# Mutations at a nanobody interface with a Trueperella YlxR family protein

A tryptophan on one of the target's helices stood out in the binding site, among aliphatic side chains, prolines and polar loop residues. The target was a YlxR family protein from Trueperella, possibly a single domain of it, and the binder was a 124-residue nanobody. The structures and outcomes described here were all computed, and none was measured.

Target sequence: MSTTSSRAPNRQRTCIGCGGVVHADQLLRIAVKDGVAFPDSDCVAGGRGAWVHPAADCVKLALRKRSFNRAFRGEVNTEPVQAWLDTIAVGIQPER

Starting nanobody: QVQLVESGGGLVQAGDSLRVSCAGSGFSFRFSALGWFRQAPGKEREFVASINVEGRTNYADSVRGRFTISRDNAESMMYLQMNSLKPEDTAVYYCAAVPPFGYRSRPAGLYQYWGQGTQVTVSS

Folding the sequences together gives this model.
Amino acid sequence: MSTTSSRAPNRQRTCIGCGGVVHADQLLRIAVKDGVAFPDSDCVAGGRGAWVHPAADCVKLALRKRSFNRAFRGEVNTEPVQAWLDTIAVGIQPER
Amino acid sequence: QVQLVESGGGLVQAGDSLRVSCAGSGFSFRFSALGWFRQAPGKEREFVASINVEGRTNYADSVRGRFTISRDNAESMMYLQMNSLKPEDTAVYYCAAVPPFGYRSRPAGLYQYWGQGTQVTVSS
């Protein structure tokens, strides 16, 4: 039986886009591995996390301000976060 | 483990309304974009409607103004309200989801999870 809802327990987190402080279950965790920042929606990846509203404006702001580089203390590849942002912002088309 | 389960399909008369539902489990529903697709016999599956993580919607031209997509993240449910139904809306309706992408790369297809479908039949 998997019981691993690894959402950050009852904690407040700051959105690295807008700076709002909210309960962690309102935010998407972004993890880093091998210099790559990526969505960790199940909160199962280890290491340092960053937290962002699941909203286009917050994600865009974080990317524009290089907030992930600061949060993870180095250059990070944010392509997976950009890819997720694209799914927020665009219409969904049929696959072939 | 991942499941999308449609329900609410049936036989109705032209002009009627029908609401179909999709229950999601085993994935991060609230962080996923969601969509409805349909497939009539002998035709390719086609896009009907989508709703993104923020609640922004898109509709195929053939259903715009008649169908309304919505989501309830607390219950992990997505809905499609279908009004003014026409015989050409007859199809199997599928729900589908776009979860957040993981560490390695964008998957080949956009919609990663699919339901089994529910039949909607509109008699003339």

Residues were numbered sequentially along each chain, without an antibody numbering scheme. Each mutant was compared with the reference, the best design up to that point, and its mutations were carried forward only if it replaced that reference. Mutations came in pairs, so their individual effects could not be separated.

## 1. Positions 52 and 111

Tyrosine in place of Asn52 (CDR2), with lysine in place of Tyr111 (CDR3), was expected to hurt binding. Asn52 had hydrogen-bonded to the backbone of target Ile88. The larger tyrosine bonded to the backbone of target Val90 instead, while Lys111 gave up the packing against target Ile92. The nanobody shifted, perhaps to accommodate the new ring.

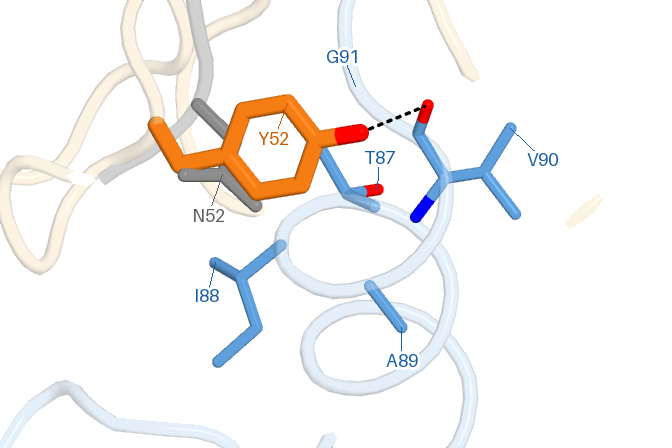
Tyrosine in place of Asn52 near target Ile88, Val90 and Gly91, with the old side chain gray, the new one orange and the target blue. Only one of the repeated predictions is pictured each time, with dashes for its possible hydrogen bonds; only those that persist from model to model count as bonds in the text.

## 2. Positions 100 and 101

Tryptophan in place of Pro100 and alanine in place of Phe101, both in CDR3, were expected to hurt greatly. The proline had rested on target Pro39 and Trp84, and the phenylalanine on target Ala83 and Thr87. No reliable complex emerged. Replacing a compact, rigid residue with a bulky one while shrinking its neighbor may have reshaped the loop.

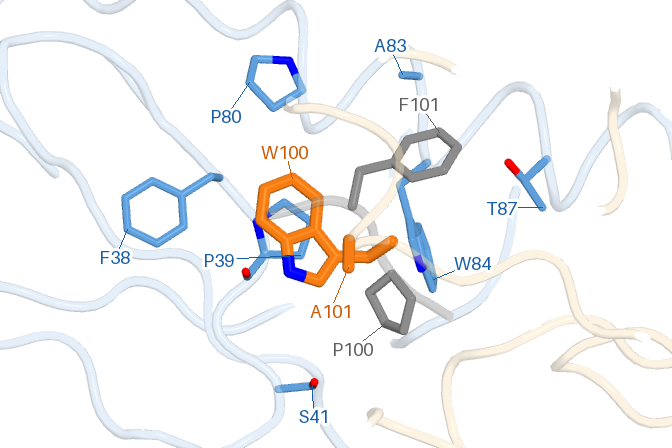
Tryptophan in place of Pro100 and alanine in place of Phe101, near target Pro39, Ala83, Trp84 and Thr87.

## 3. Positions 102 and 103

Methionine in place of Gly102 and aspartate in place of Tyr103 (both CDR3) were expected to hurt. The glycine had only grazed the target, but the tyrosine had lain against target Lys33, Val36 and Phe38 and hydrogen-bonded to Asp34. Neither replacement held a contact, and the nanobody's Phe101 lost its packing. Aspartate was probably too short and polar for this surface.

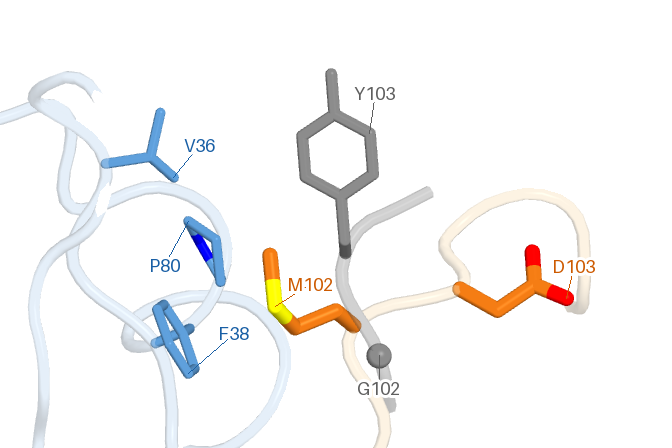
Aspartate in place of Tyr103 and methionine in place of Gly102, near target Val36, Phe38 and Pro80, with the old binder overlaid on the new pose.

## 4. Positions 28 and 101

With aspartate in place of Ser28 (CDR1) and methionine in place of Phe101, the mutant was expected to suffer badly. Its position on the target could not be modelled with confidence. Ser28 had hydrogen-bonded to target Ser41 and Asp42, so a carboxylate there may have been repelled by Asp42. The methionine also removed the ring that had covered target Ala83 and Thr87.

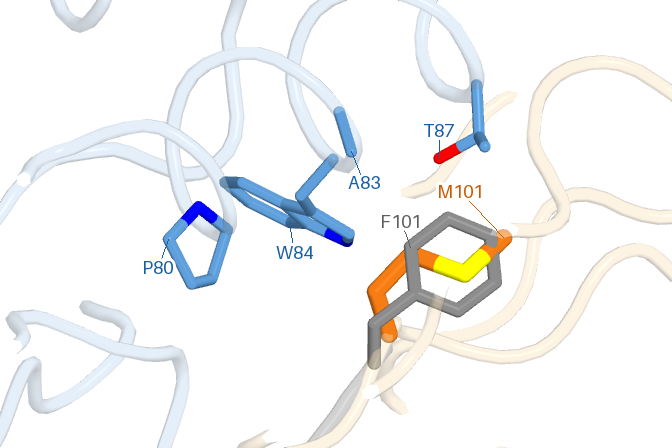
Methionine in place of Phe101, near target Pro80, Ala83, Trp84 and Thr87.

## 5. Positions 33 and 106

Tyrosine in place of Ala33 (CDR1) and lysine in place of Arg106 (CDR3) were expected to hurt. Where alanine had touched target Ile92, tyrosine bonded to that residue's backbone and reached Thr87. Lysine kept the positive charge but lost arginine's salt bridges with target Glu79 and Asp86, possibly through shorter reach. The nanobody's Pro100 also came away from target Pro39 and Trp84.

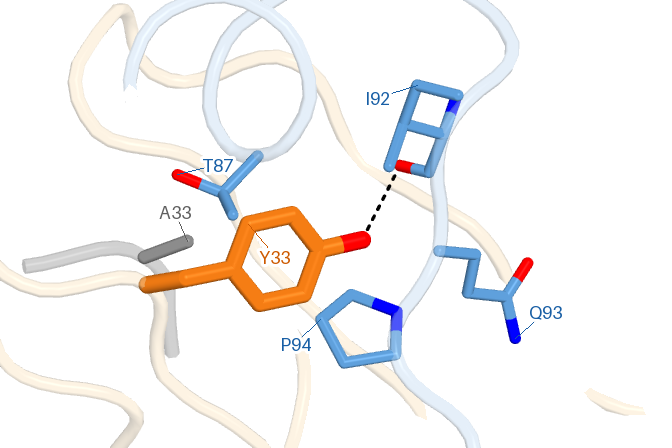
Tyrosine in place of Ala33, near target Thr87, Ile92 and Pro94.

## 6. Positions 31 and 102

Tyrosine in place of Phe31 (CDR1), paired with leucine in place of Gly102, was expected to hurt severely. Phe31 had sat among target Leu27, Leu28, Ser41 and Pro54, a largely nonpolar patch that may have had no room for a hydroxyl. Leucine could also have restricted CDR3 where glycine had allowed flexibility. The mutant gave no dependable pose.

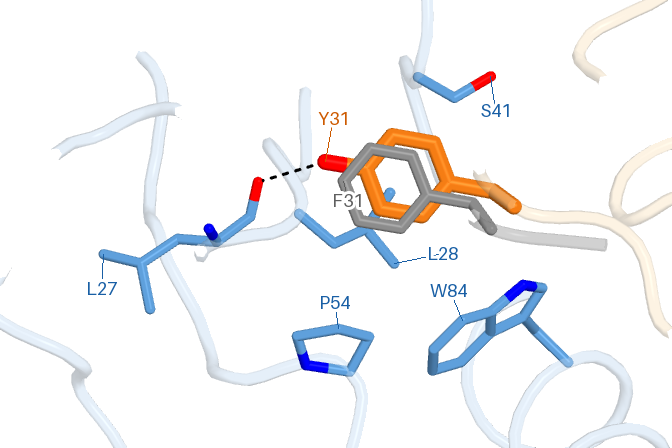
Tyrosine in place of Phe31, near target Leu27, Leu28, Pro54 and Trp84.

## 7. Positions 31 and 111

Leucine in place of Phe31 and leucine in place of Tyr111 were expected to hurt considerably. The binding geometry was too uncertain to assign contacts. Although hydrophobic, leucine may not have filled the space occupied by the flat ring of Phe31. The second mutation took away a ring that had rested on target Ile92.

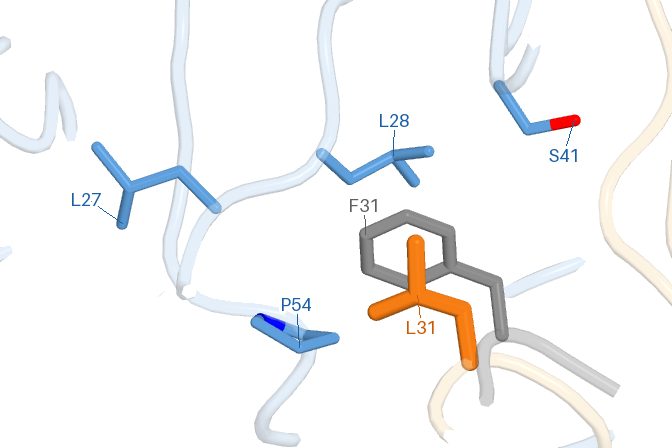
Leucine in place of Phe31, near target Leu27, Leu28, Ser41 and Pro54.

## 8. Positions 101 and 111

Glutamine in place of Phe101 and lysine in place of Tyr111 were expected to help, and this mutant became the reference. Gln101 touched target Pro80 rather than Ala83 and Thr87, and Lys111 made no lasting contact. Elsewhere, the nanobody's Phe31 gained packing on target Trp84, its framework Phe37 on Ile92 and its Leu110 on Ala83, although a few other contacts lapsed. The benefit may have come from this resettling of the interface.

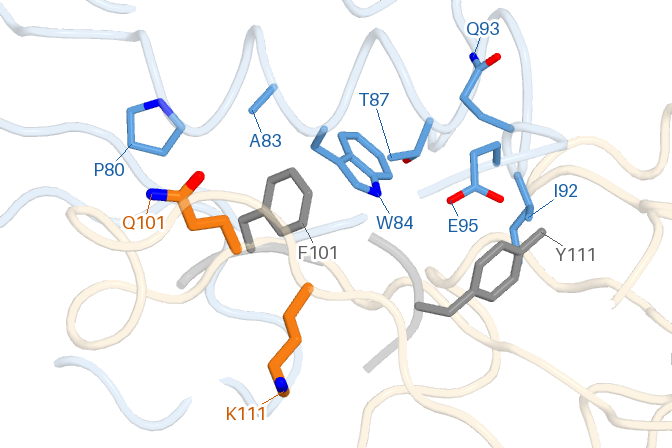
Glutamine in place of Phe101 and lysine in place of Tyr111, near target Pro80, Ala83, Thr87 and Ile92.

## 9. Positions 31 and 52

Tyrosine in place of Phe31, this time with glutamine in place of Asn52, was expected to hurt greatly. Gln52 preserved the hydrogen bond to the backbone of target Ile88. Tyr31 bonded to the backbone of target Leu27 but lost contact with Pro54 and Trp84, and CDR2 lost contacts with target Ala56 and Ile88. The new hydrogen bond seemed a poor exchange for that packing.

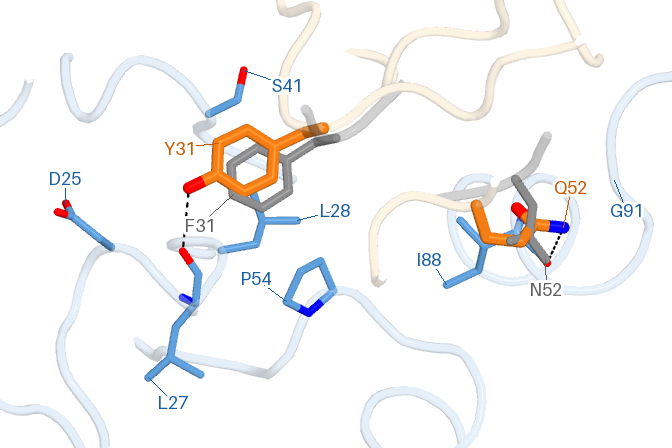
Tyrosine in place of Phe31 and glutamine in place of Asn52, near target Leu27, Leu28, Pro54 and Ile88.

## 10. Positions 54 and 103

Asparagine in place of Glu54 (CDR2) and glutamine in place of Tyr103 were expected to hurt. Glu54 had touched target Ala55 and Ile88 and bonded to the backbone of Ala56, whereas the shorter asparagine only bonded to the backbone of target Pro54. Gln103 stayed against target Lys33 and Phe38 but lost the bond to Asp34. Both replacements may have lacked reach.

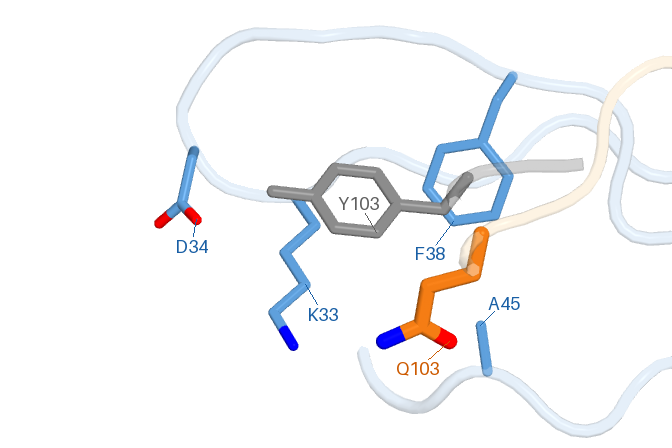
Glutamine in place of Tyr103, near target Lys33, Asp34 and Phe38.

## 11. Positions 54 and 101

Phenylalanine in place of Glu54 and leucine in place of Gln101 were expected to hurt substantially. No convincing arrangement of the two proteins was found. Phenylalanine's side chain could not reproduce glutamate's hydrogen bond to target Ala56. The earlier contacts did not explain why leucine might be unsuitable beside target Pro80.

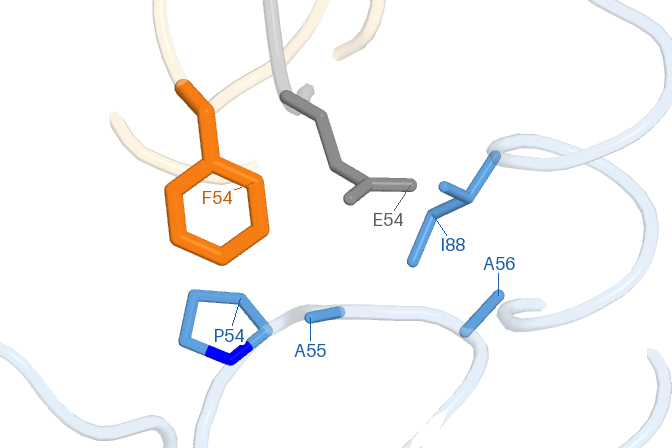
Phenylalanine in place of Glu54, near target Pro54, Ala55, Ala56 and Ile88.

## 12. Positions 28 and 97

Glycine in place of Ser28 and isoleucine in place of Ala97 (CDR3) were expected to hurt badly. Glycine removed the hydroxyl available to bond with target Ser41. Ala97 had only brushed target Ile92, and a branched side chain might have crowded the base of CDR3. The pose was too uncertain to check either idea.

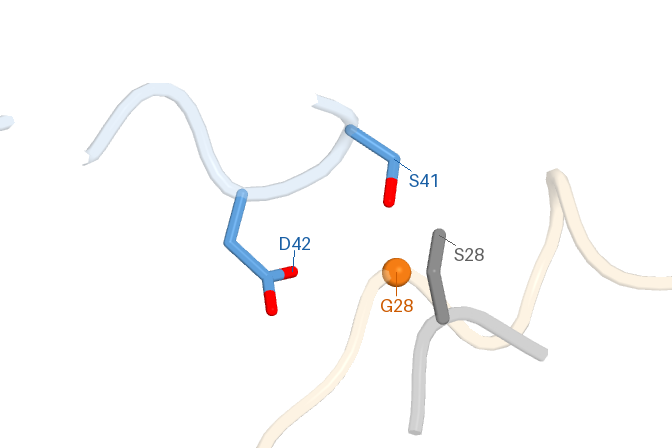
Glycine in place of Ser28, near target Ser41 and Asp42.

## 13. Positions 33 and 100

Proline in place of Ala33, together with tyrosine in place of Pro100, was expected to hurt. Pro33 touched target Gly91, as alanine had in this reference. Tyr100 retained the packing on target Pro39 and Trp84, reached Ser41 and added a bond to the Pro39 backbone. However, the nanobody's Phe31 lost target Leu27, and its Asn52 and Glu54 lost Ile88, suggesting that the local gain disturbed the other loops.

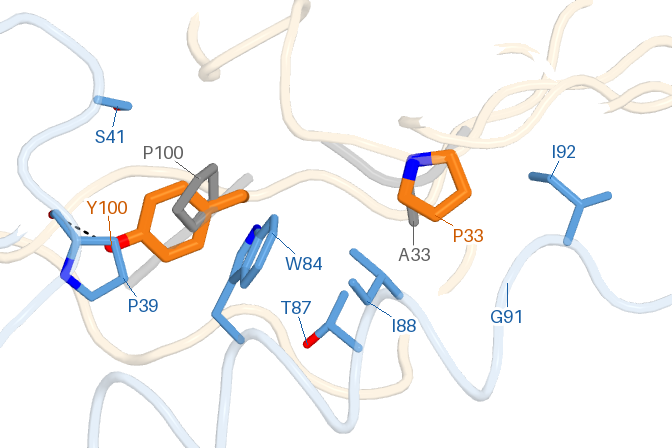
Tyrosine in place of Pro100 and proline in place of Ala33, near target Pro39, Ser41, Trp84 and Gly91.

## 14. Positions 50 and 96

Aspartate in place of Ser50 (CDR2) and proline in place of Ala96 (CDR3) were expected to help, and both passed into the new reference. Each original residue had made only glancing contact with target Ile92. Asp50 now hydrogen-bonded to its backbone, while Pro96 and the nanobody's Ala33 packed against it. The pair appeared to satisfy both the polar backbone and the nonpolar side chain of this loop residue.

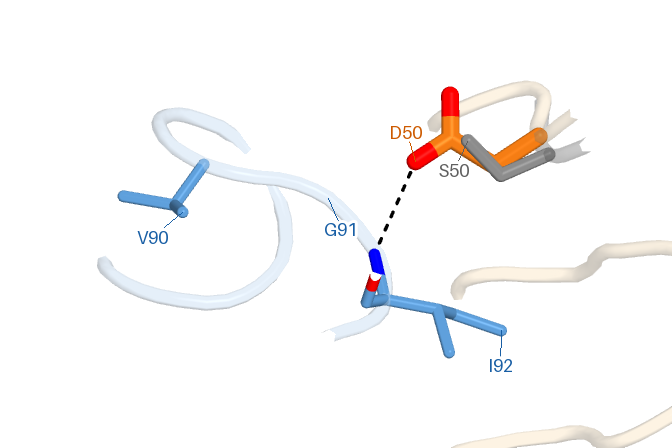
Aspartate in place of Ser50, near target Val90, Gly91 and Ile92.

## 15. Positions 97 and 112

Tyrosine in place of Ala97 and methionine in place of Gln112 (both CDR3) were expected to hurt greatly. Neither residue at position 97 held a target contact. Methionine lost glutamine's hydrogen bond to the backbone of target Gln93 and only skimmed Ile92. The pose moved, perhaps because of the added bulk or the missing bond, and the nanobody's Ala33 left target Ile92.

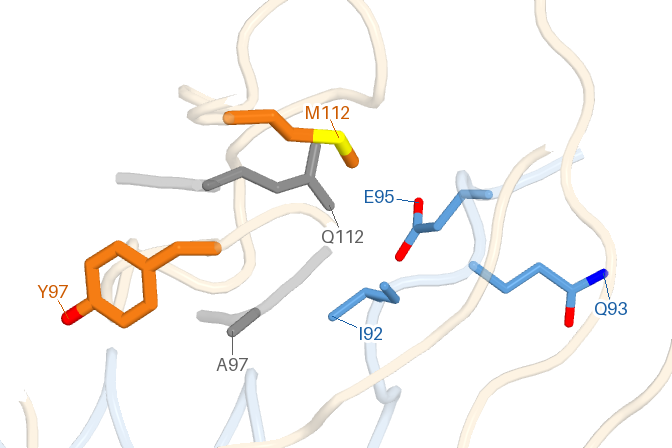
Methionine in place of Gln112 and tyrosine in place of Ala97, near target Ile92, Gln93 and Glu95.

## 16. Positions 30 and 54

Glycine in place of Arg30 (CDR1) and lysine in place of Glu54 were expected to hurt severely. The model produced no trustworthy complex. Glycine removed the side chain that had bonded to the backbone of target Asp25. Lysine turned a hydrogen-bond acceptor into a donor, which probably did not suit the backbone of target Ala56.

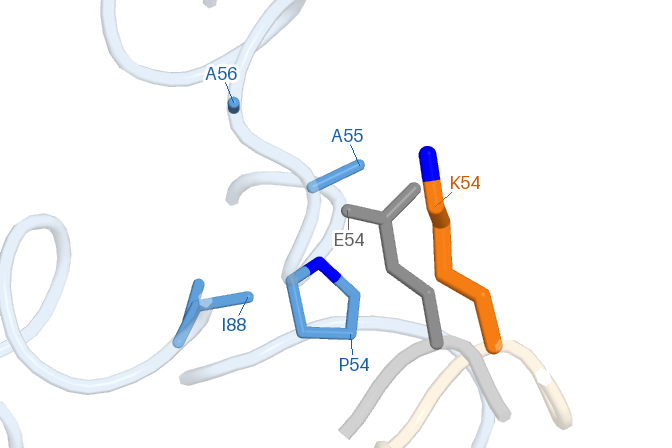
Lysine in place of Glu54, near target Pro54, Ala55, Ala56 and Ile88.

## The final design

Mutant 14 was the best overall, carrying Asp50, Pro96, Gln101 and Lys111. It was predicted to bind far better than the starting nanobody, with moderate confidence in the modelled interface.

Final nanobody: QVQLVESGGGLVQAGDSLRVSCAGSGFSFRFSALGWFRQAPGKEREFVADINVEGRTNYADSVRGRFTISRDNAESMMYLQMNSLKPEDTAVYYCPAVPPQGYRSRPAGLKQYWGQGTQVTVSS

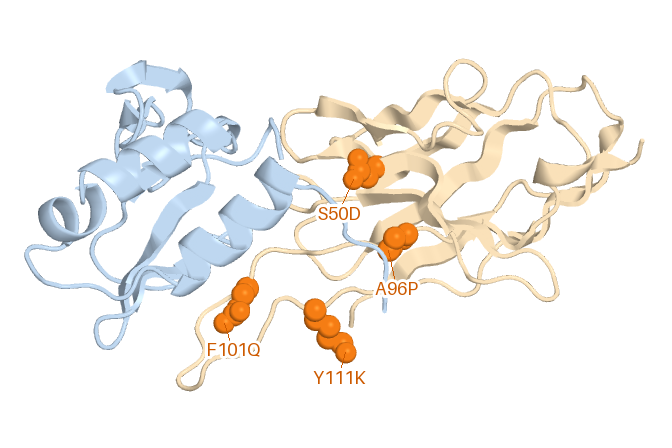
The final complex, with the target pale blue, the nanobody pale orange and the side chains that differ from the start as orange spheres.

## What the predictions favored

Within the limits of paired mutations, the predictions favored nonpolar packing in two places. Around target Leu27, Leu28, Pro39, Pro54 and Trp84, this came from the nanobody's Phe31 and compact Pro100. Around target Ile92, it came from Ala33, Phe37, Pro96 and Val98.

They also favored polar side chains able to reach the target backbone: Arg30 to target Asp25, Asp50 to Ile92, Asn52 to Ile88, Glu54 to Ala56 and Gln112 to Gln93. The nanobody's Ser28 offered a small hydrogen-bonding partner for target Ser41, and its Tyr103 combined a ring against target Lys33 and Phe38 with a bond to Asp34. Glutamine was the only replacement at nanobody position 101 found in an improved mutant.

The predictions argued against replacing the nanobody's Phe31 or Glu54, shortening Tyr103, or adding bulk at positions 33, 52, 97, 100 and 102. New local contacts were not enough when established ones were lost elsewhere.